Biochemist: An isoleucine on one of the target's strands lies against both a strand and a helix of the starting binder. The target is the THUMP domain of ribosomal RNA large subunit methyltransferase K/L from Legionella pneumophila, and its partner is an 84-residue minibinder.

The target sequence is: VIYNLCLWSRLANRIQLILFSGHAAKEQAVHQLCTDFHWQTVFTHDKTIAIEFHGASEQIRNTMFGAQIVKDGIVDHFRRLNGSRPSVDKEKPQILIHAHLKNDILTVSFDL

The starting binder is: HNWPLYLKITYGPGYSRNFHRAIRLTEKWAFYFIQWKMTGDRKYLIRTRRFARKIGRAEKKLPKREKRELRRILRIIYRIVSAL

The two are predicted to dock like this:
């Protein structure tokens, strides 16, 4: 079992589209980075999304809170763009967005 | 805003050194391909073609299984970036 898991891990492949990275010590900075990104270049607003937030900062210690900030930034972006928004589907999203906050650097990506 | 989009492609250590090199070239190819799609600037198209040639040379050094996997990932990336 352990050997089989290690073997699969060594053969796994992963393609990540890195969307942006930036300094984000506070929730307002996380929101600003997310609302400024041109999400429509990577998916259309009719897609369902989910956010996985990992890591923390001094002021963002709750991953659920971090995920909500990222989602709000995405939604605010689309609303400014064309009055629309993507729907959230936490169980089977069409677009799974990963946000990682470490050393006050936010990196946002999604798996292809 | 002008955040540079790029792909990060990760394979496990069970793949050969030459395969990992080909993947690093593929990341560079994809980077310039994305820039071409986003800007339309011909300098990025020229760079995309240059790295495509480098990938082709690197592919010749790979065993059949790794050639197949490289071709598979290139097709996937091509379709993704073309749709941007």
């Amino acid at each position: 079992v352990i050997y089989n898991l290690c073997l699969w891990s060594r053969l796994a492949n992963r393609i990540q589209l890195i969307l942006f990275s930036g300094h984000a010590a506070k929730e307002q900075a996380v929101h600003q980075l997310c609302t400024d990104f041109h999400w429509q270049t990577v998916f259309t607003h009719d897609k369902t999304i989910a956010i996985e937030f990992h890591g923390a900062s001094e002021q963002i210690r709750n991953t659920m809170f971090g995920a909500q900030i990222v989602k709000d930034g995405i939604v605010d972006h689309f609303r400014r763009l064309n009055g629309s928004r993507p729907s959230v589907d936490k169980e089977k999203p069409q677009i799974l967005i990963h946000a990682h906050l470490k050393n006050d650097i936010l990196t946002v990506s999604f798996d292809l | 805003h002008n955040w540079p989009l790029y792909l990060k492609i990760t394979y496990g250590p069970g793949y050969s050194r030459n395969f990992h090199r080909a993947i690093r070239l593929t990341e560079k190819w994809a980077f310039y391909f994305i820039q071409w799609k986003m800007t339309g600037d011909r300098k990025y198209l020229i760079r995309t073609r240059r790295f495509a040639r480098k990938i082709g040379r690197a592919e010749k050094k790979l065993p059949k299984r790794e050639k197949r996997e490289l071709r598979r990932i290139l097709r996937i990336i091509y379709r993704i970036v073309s749709a941007l």

How do they fit together?

Structural biologist: That isoleucine is target I15. The binder's first strand runs alongside it, with binder Y6, K8 and T10 making backbone hydrogen bonds to target I18, Q16 and R14. All structures and outcomes here come from computation, with nothing measured at the bench. Each step is compared with the working design, the best variant so far.

Biochemist: What does I9→W do in the binder's first strand?

Structural biologist: Predicted affinity is far lower. Binder I9 rests against target I15, whereas the tryptophan variant cannot be placed reliably on the target. The large ring probably doesn't fit beside the paired strands.

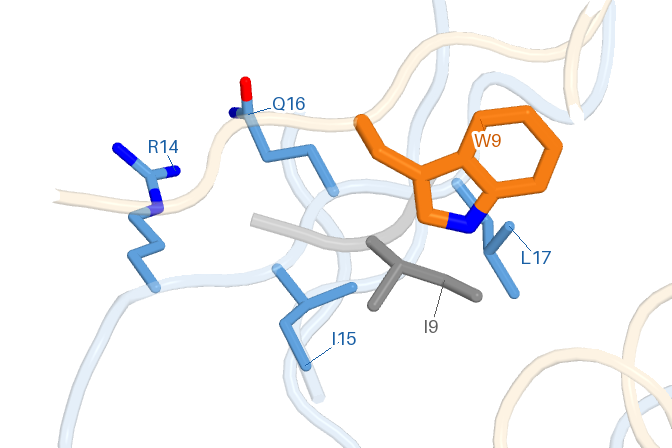
I9→W near target R14, I15 and Q16, with the old side chain gray, the new one orange and target residues blue. Throughout, dashed lines are the polar contacts of just the one model drawn; the discussion ignores those that don't recur across predictions.

Biochemist: And G14→Y, in the loop after that strand?

Structural biologist: Predicted binding is essentially unchanged. The glycine only grazes target R10 and L11, and the tyrosine finds no lasting partner, so we keep glycine.

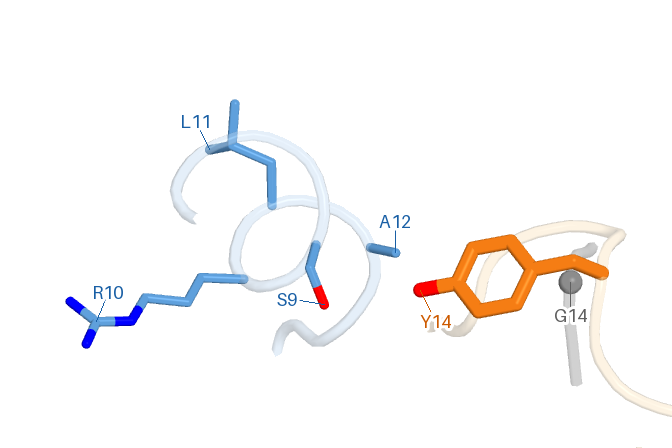
G14→Y beside target R10 and L11.

Biochemist: What about W3→N, in the N-terminal loop?

Structural biologist: It is predicted to be harmless, though no better. The tryptophan lies against target F20, L33 and F37, while asparagine hydrogen-bonds to target S21, including its backbone. The polar contacts may make up for the lost hydrophobic ones.

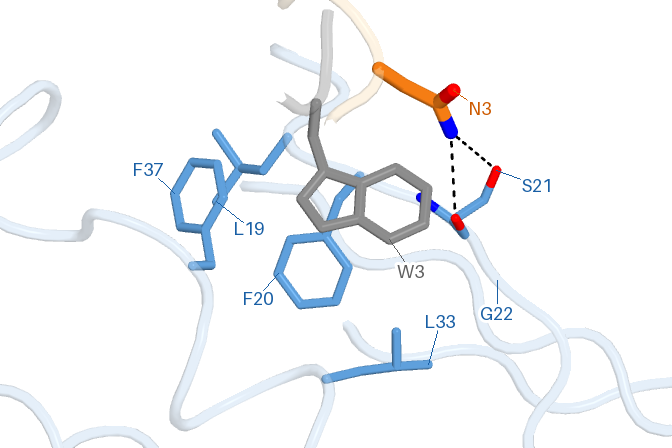
W3→N with target F20, S21, L33 and F37.

Biochemist: How does W3→S compare with the working design?

Structural biologist: Predicted affinity stays about level. Serine gives up the tryptophan's packing and merely brushes target L19. That suggests the ring contributes little overall, even without hydrogen bonds to replace it. Binder W3 stays.

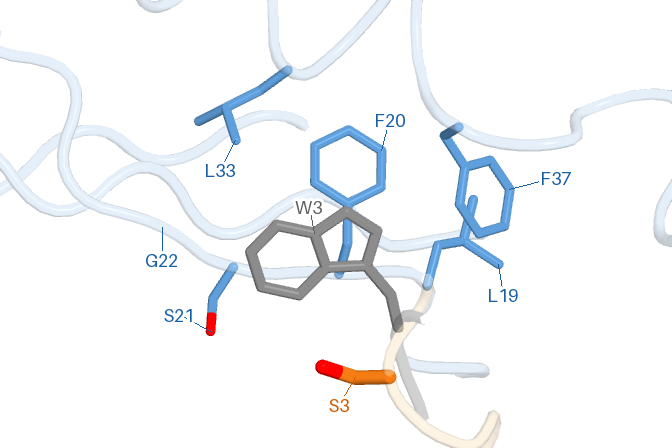
W3→S with target L19, F20, L33 and F37.

Biochemist: What happens with L5→M, just before the strand?

Structural biologist: Predicted affinity increases, and the edit joins the working design. Leucine contacts target L19 and F37, while methionine lies against L17 and L19. Its flexible, unbranched chain may settle more easily into this hydrophobic patch. Farther away, binder Y15 gains a hydrogen bond to the backbone of target L11.

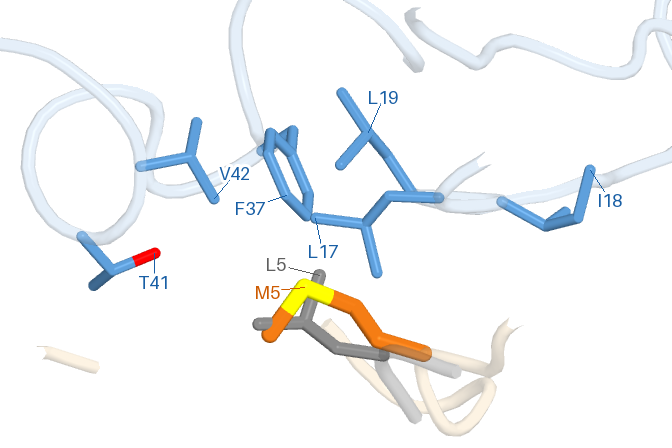
L5→M among target L17, L19 and F37.

Biochemist: And G12→Q, in the loop beyond the strand?

Structural biologist: Predicted binding is reduced. Glycine's backbone hydrogen bond with target A12 gives way to packing against target L11. Binder P13 and G14 lose their hold on target R10, although binder W3 and I76 gain contacts. Glycine probably allows a loop shape that glutamine disfavors.

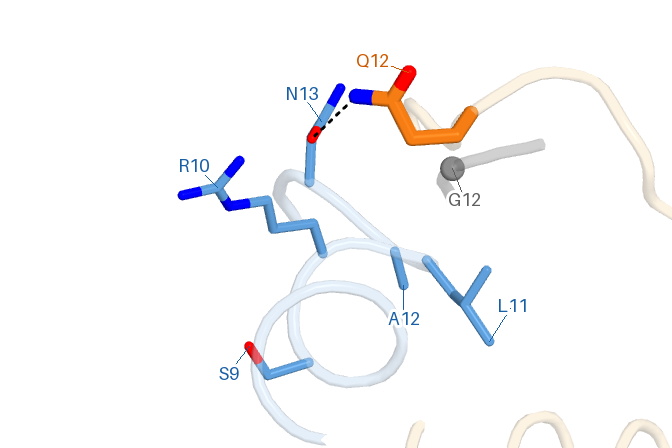
G12→Q near target R10, L11 and A12.

Biochemist: What does I9→L give?

Structural biologist: A much lower predicted affinity. Leucine still touches target I15, but the binder shifts and its Y15 loses the bond to target L11. Since these side chains are the same size, shape is the likely cause: isoleucine branches at the beta carbon, which suits a strand, and leucine branches farther out.

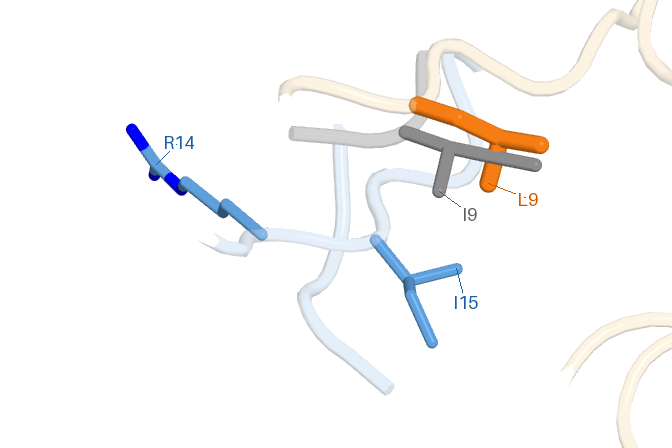
I9→L beside target R14 and I15.

Biochemist: How about its neighbor, with T10→W?

Structural biologist: That edit is predicted to be harmful. Tryptophan keeps the backbone bond with target R14 and adds packing against it, but the binder moves. Its W3 and I77 gain contacts, while its I9 leaves target I15 and its P13 and G14 leave target R10. The local gain seems to cost the wider fit.

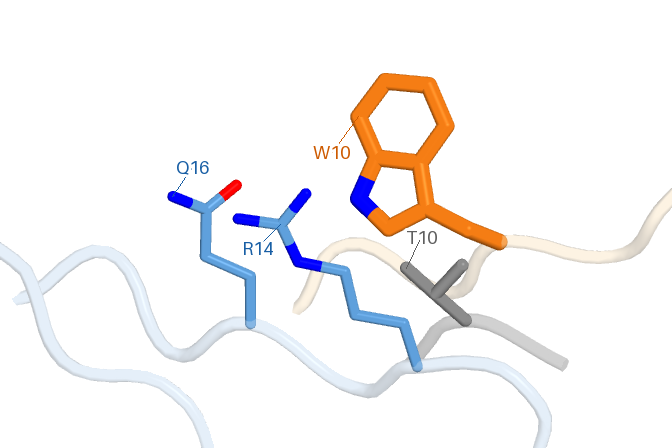
T10→W with target R14 and Q16.

Biochemist: And Y6→V, earlier in the strand?

Structural biologist: Predicted affinity decreases sharply. Tyrosine both pairs with the backbone of target I18 and packs against that residue, and with valine no dependable complex emerges. Valine suits strands, so the loss probably reflects the missing ring surface.

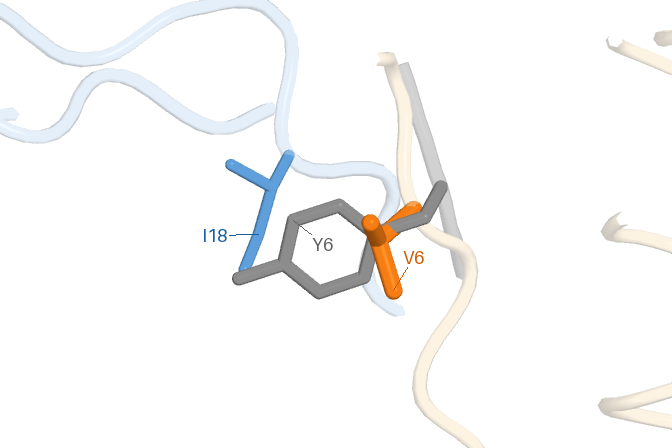
Y6→V next to target I18.

Biochemist: What comes of L7→V?

Structural biologist: Predicted binding is improved, so valine is carried forward. Leucine presses on target L17, whereas valine only skims I15, Q16 and L17. In the binder's third helix, I76 now reaches target L112 and I77 reaches target I15. Binder G12 trades its bond with target A12 for one to N13, and the loop lets go of target R10. A smaller, beta-branched residue may steady the strand and let the helix approach.

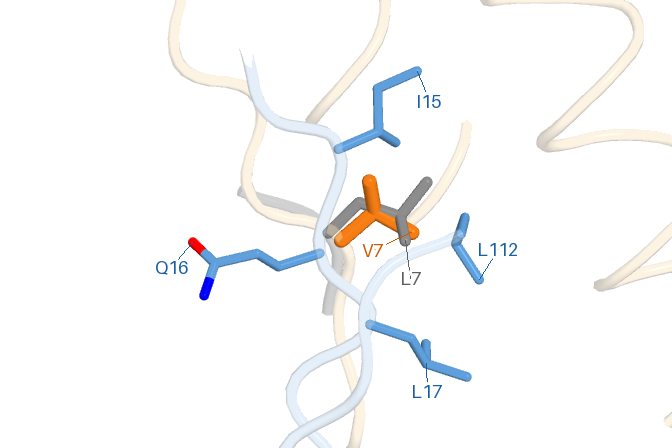
L7→V with target I15, Q16, L17 and L112.

Biochemist: What about N2→I + I77→L together?

Structural biologist: Predicted affinity is lower. In the binder's N-terminal loop, position 2 swaps a faint contact with target S21 for packing against L33. In the helix, leucine only grazes target I15 and L112, where isoleucine sat against I15. Binder W3 gains a backbone bond with target S21, and binder K8 stops packing against target I18. Looser helix packing could be responsible, but the edits can't be separated.

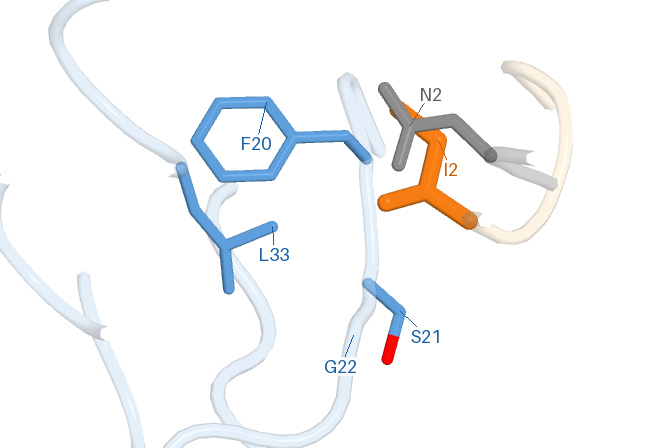
N2→I near target S21 and L33.

Biochemist: How does M5→W fare?

Structural biologist: Predicted binding is greatly reduced. In the working design, methionine nestles among target L17, L19 and F37, but the tryptophan variant has no trustworthy placement. This patch accepts leucine and favors methionine, so a rigid double ring is probably too bulky.

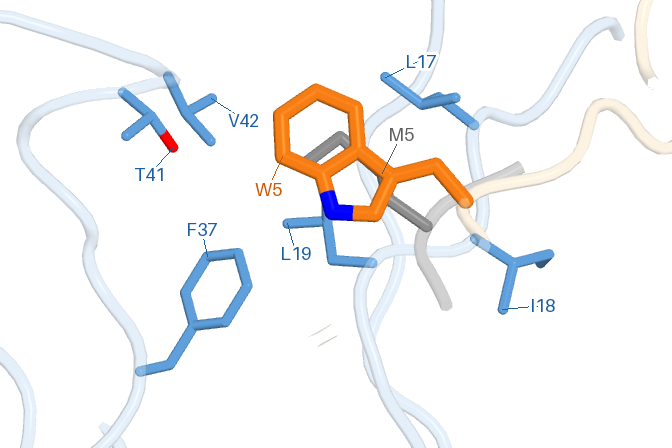
M5→W among target L17, L19 and F37.

Biochemist: What does reversing a charge with K8→E do?

Structural biologist: Predicted affinity hardly moves, and lysine stays. Glutamate loses the packing against target I18 but preserves the backbone bond with Q16. Strand pairing appears to matter more here than charge.

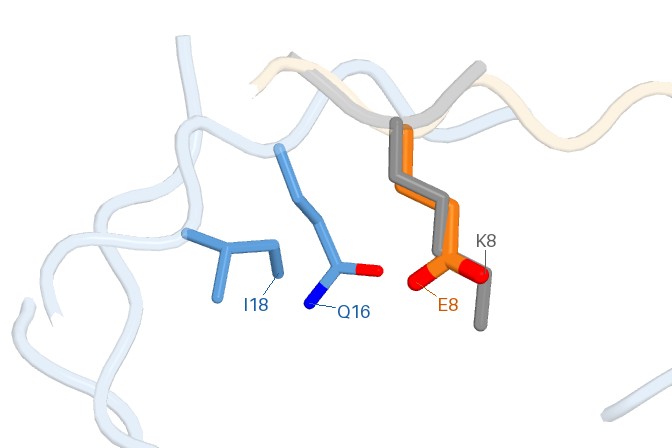
K8→E with target Q16 and I18.

Biochemist: And R57→Y, in the second helix?

Structural biologist: It is predicted to be harmless, with no gain to carry forward. Neither side chain keeps up any contact with the target.

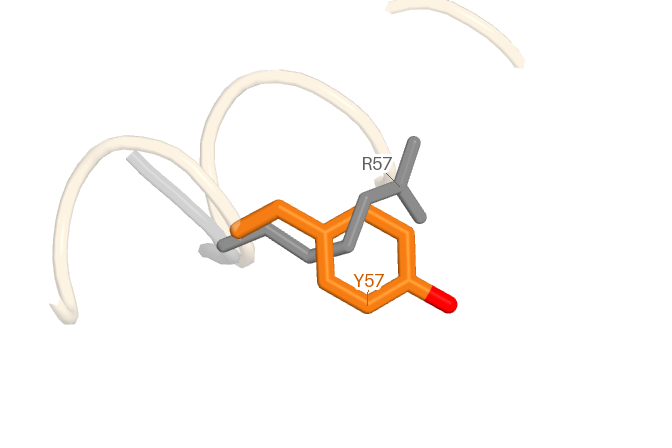
R57→Y, with no target residue near enough to draw.

Biochemist: What happens with Y11→L + I80→A?

Structural biologist: Predicted affinity is higher, and both enter the working design. Binder position 11, in the loop, still touches target N13, and position 80, in the third helix, still touches target L112. Around them, binder Y15 now packs against target N13, binder E69 hydrogen-bonds to it, and binder I76 reaches target I15 as binder I9 eases away. Smaller side chains may let the loop and helix settle closer, though neither edit can take the credit alone.

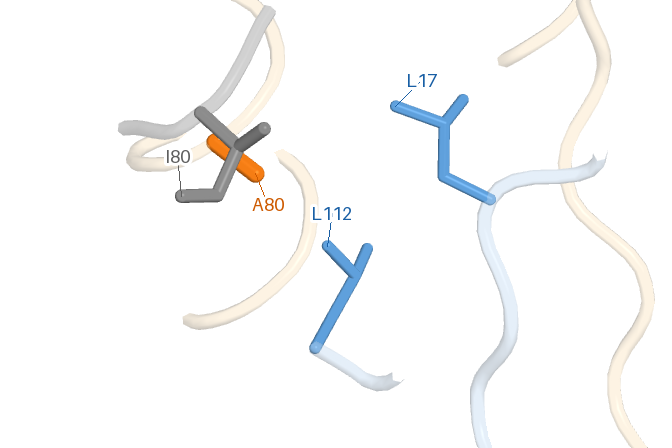
I80→A near target L17 and L112.

Biochemist: Back in the strand, what about I9→N?

Structural biologist: It is predicted to be very harmful. The isoleucine now only brushes target R14 and I15, yet with asparagine the binder has no reliable docking position. Such light contacts don't explain the loss. Isoleucine may support the strand's shape in a way that polar asparagine cannot.

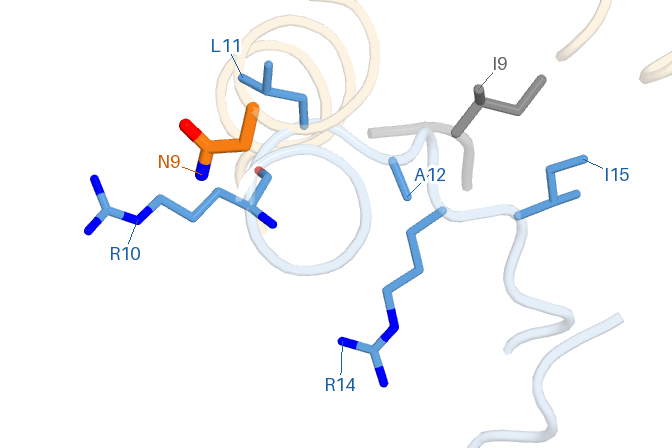
I9→N, overlaid on the earlier design's pose, with target R14 and I15.

Biochemist: And I73→H, in the third helix?

Structural biologist: Predicted binding is about the same, so isoleucine remains. Histidine keeps the contact with target I15 and hydrogen-bonds to target N13, but binder E69 loses its own bond to N13. One bond seems simply to replace the other.

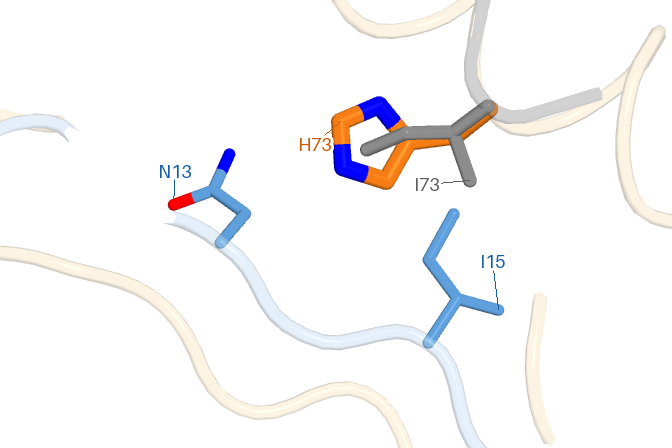
I73→H with target N13 and I15.

Biochemist: What does H1→S + I9→V do?

Structural biologist: The pair leaves predicted affinity essentially unchanged and isn't adopted. Neither residue at binder position 1 holds on to the target, and valine skims target R14 and I15 as isoleucine does. Although valine isn't tested alone, this fits a preference for beta branching at position 9, which tryptophan, leucine and asparagine all lack.

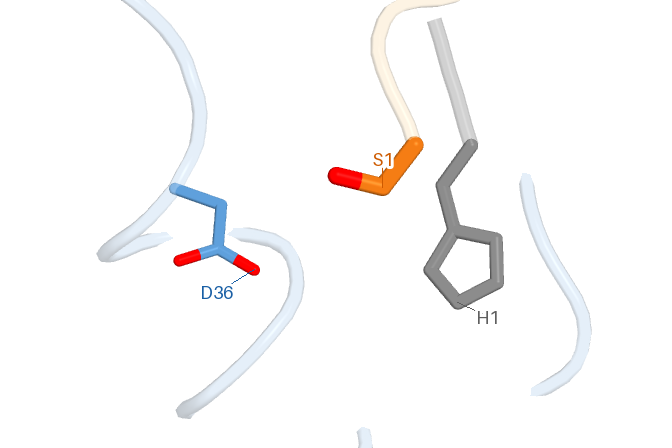
H1→S with target D36.

Biochemist: How about I77→W?

Structural biologist: Predicted affinity decreases steeply. Isoleucine lies against target I15, whereas tryptophan meets target L112 instead. Binder I9 regains its packing with target I15, but binder M5 loses target F37. The ring may be too large for the helix to sit as before.

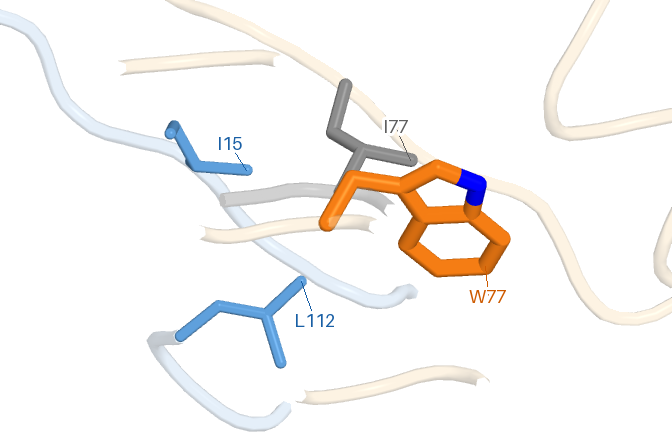
I77→W with target I15 and L112.

Biochemist: Which variant ranks highest overall?

Structural biologist: The one carrying L5→M + L7→V + Y11→L + I80→A. Its predicted affinity is far higher than the starting binder's, and its interface is modelled with confidence.

Its sequence is: HNWPMYVKITLGPGYSRNFHRAIRLTEKWAFYFIQWKMTGDRKYLIRTRRFARKIGRAEKKLPKREKRELRRILRIIYRAVSAL

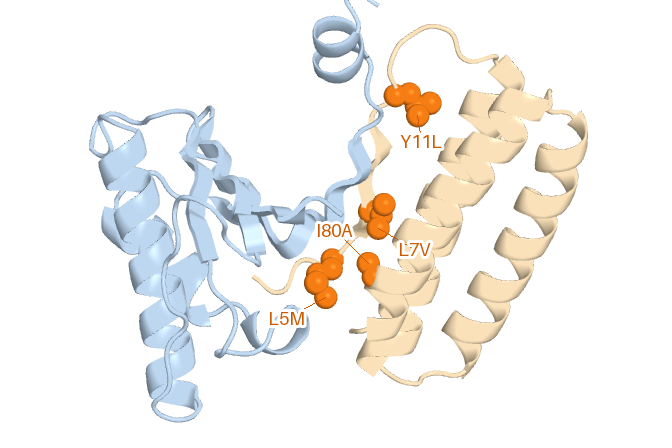
The whole final complex, with the target pale blue, the binder pale orange and side chains that differ from the start as orange spheres.

Biochemist: So what does this target want from a binder?

Structural biologist: The predictions favor a paired strand with a helix packed beside it. Binder positions 6, 8 and 10 supply the backbone bonds to target I18, Q16 and R14. Along that stretch, they favor flexible methionine at 5 for the target's L17, L19 and F37 patch, tyrosine at 6, and compact, beta-branched residues at 7, 9 and 10.

In the following loop, they favor glycine at 12, which joins binder L11, Y15 and the helix residue E69 around target N13. The helix covers target I15 and L112 with I73, I76, I77 and A80. Histidine is tolerated at 73, and leucine at 11 with alanine at 80 is supported only as a pair.

They argue against tryptophan at binder positions 5, 9, 10 and 77, valine at 6, leucine or asparagine at 9, and glutamine at 12, while positions 3, 8, 14 and 57 accept the substitutions tried. Overall, predicted binding seems to benefit most from side chains that let strand, loop and helix reach the target together.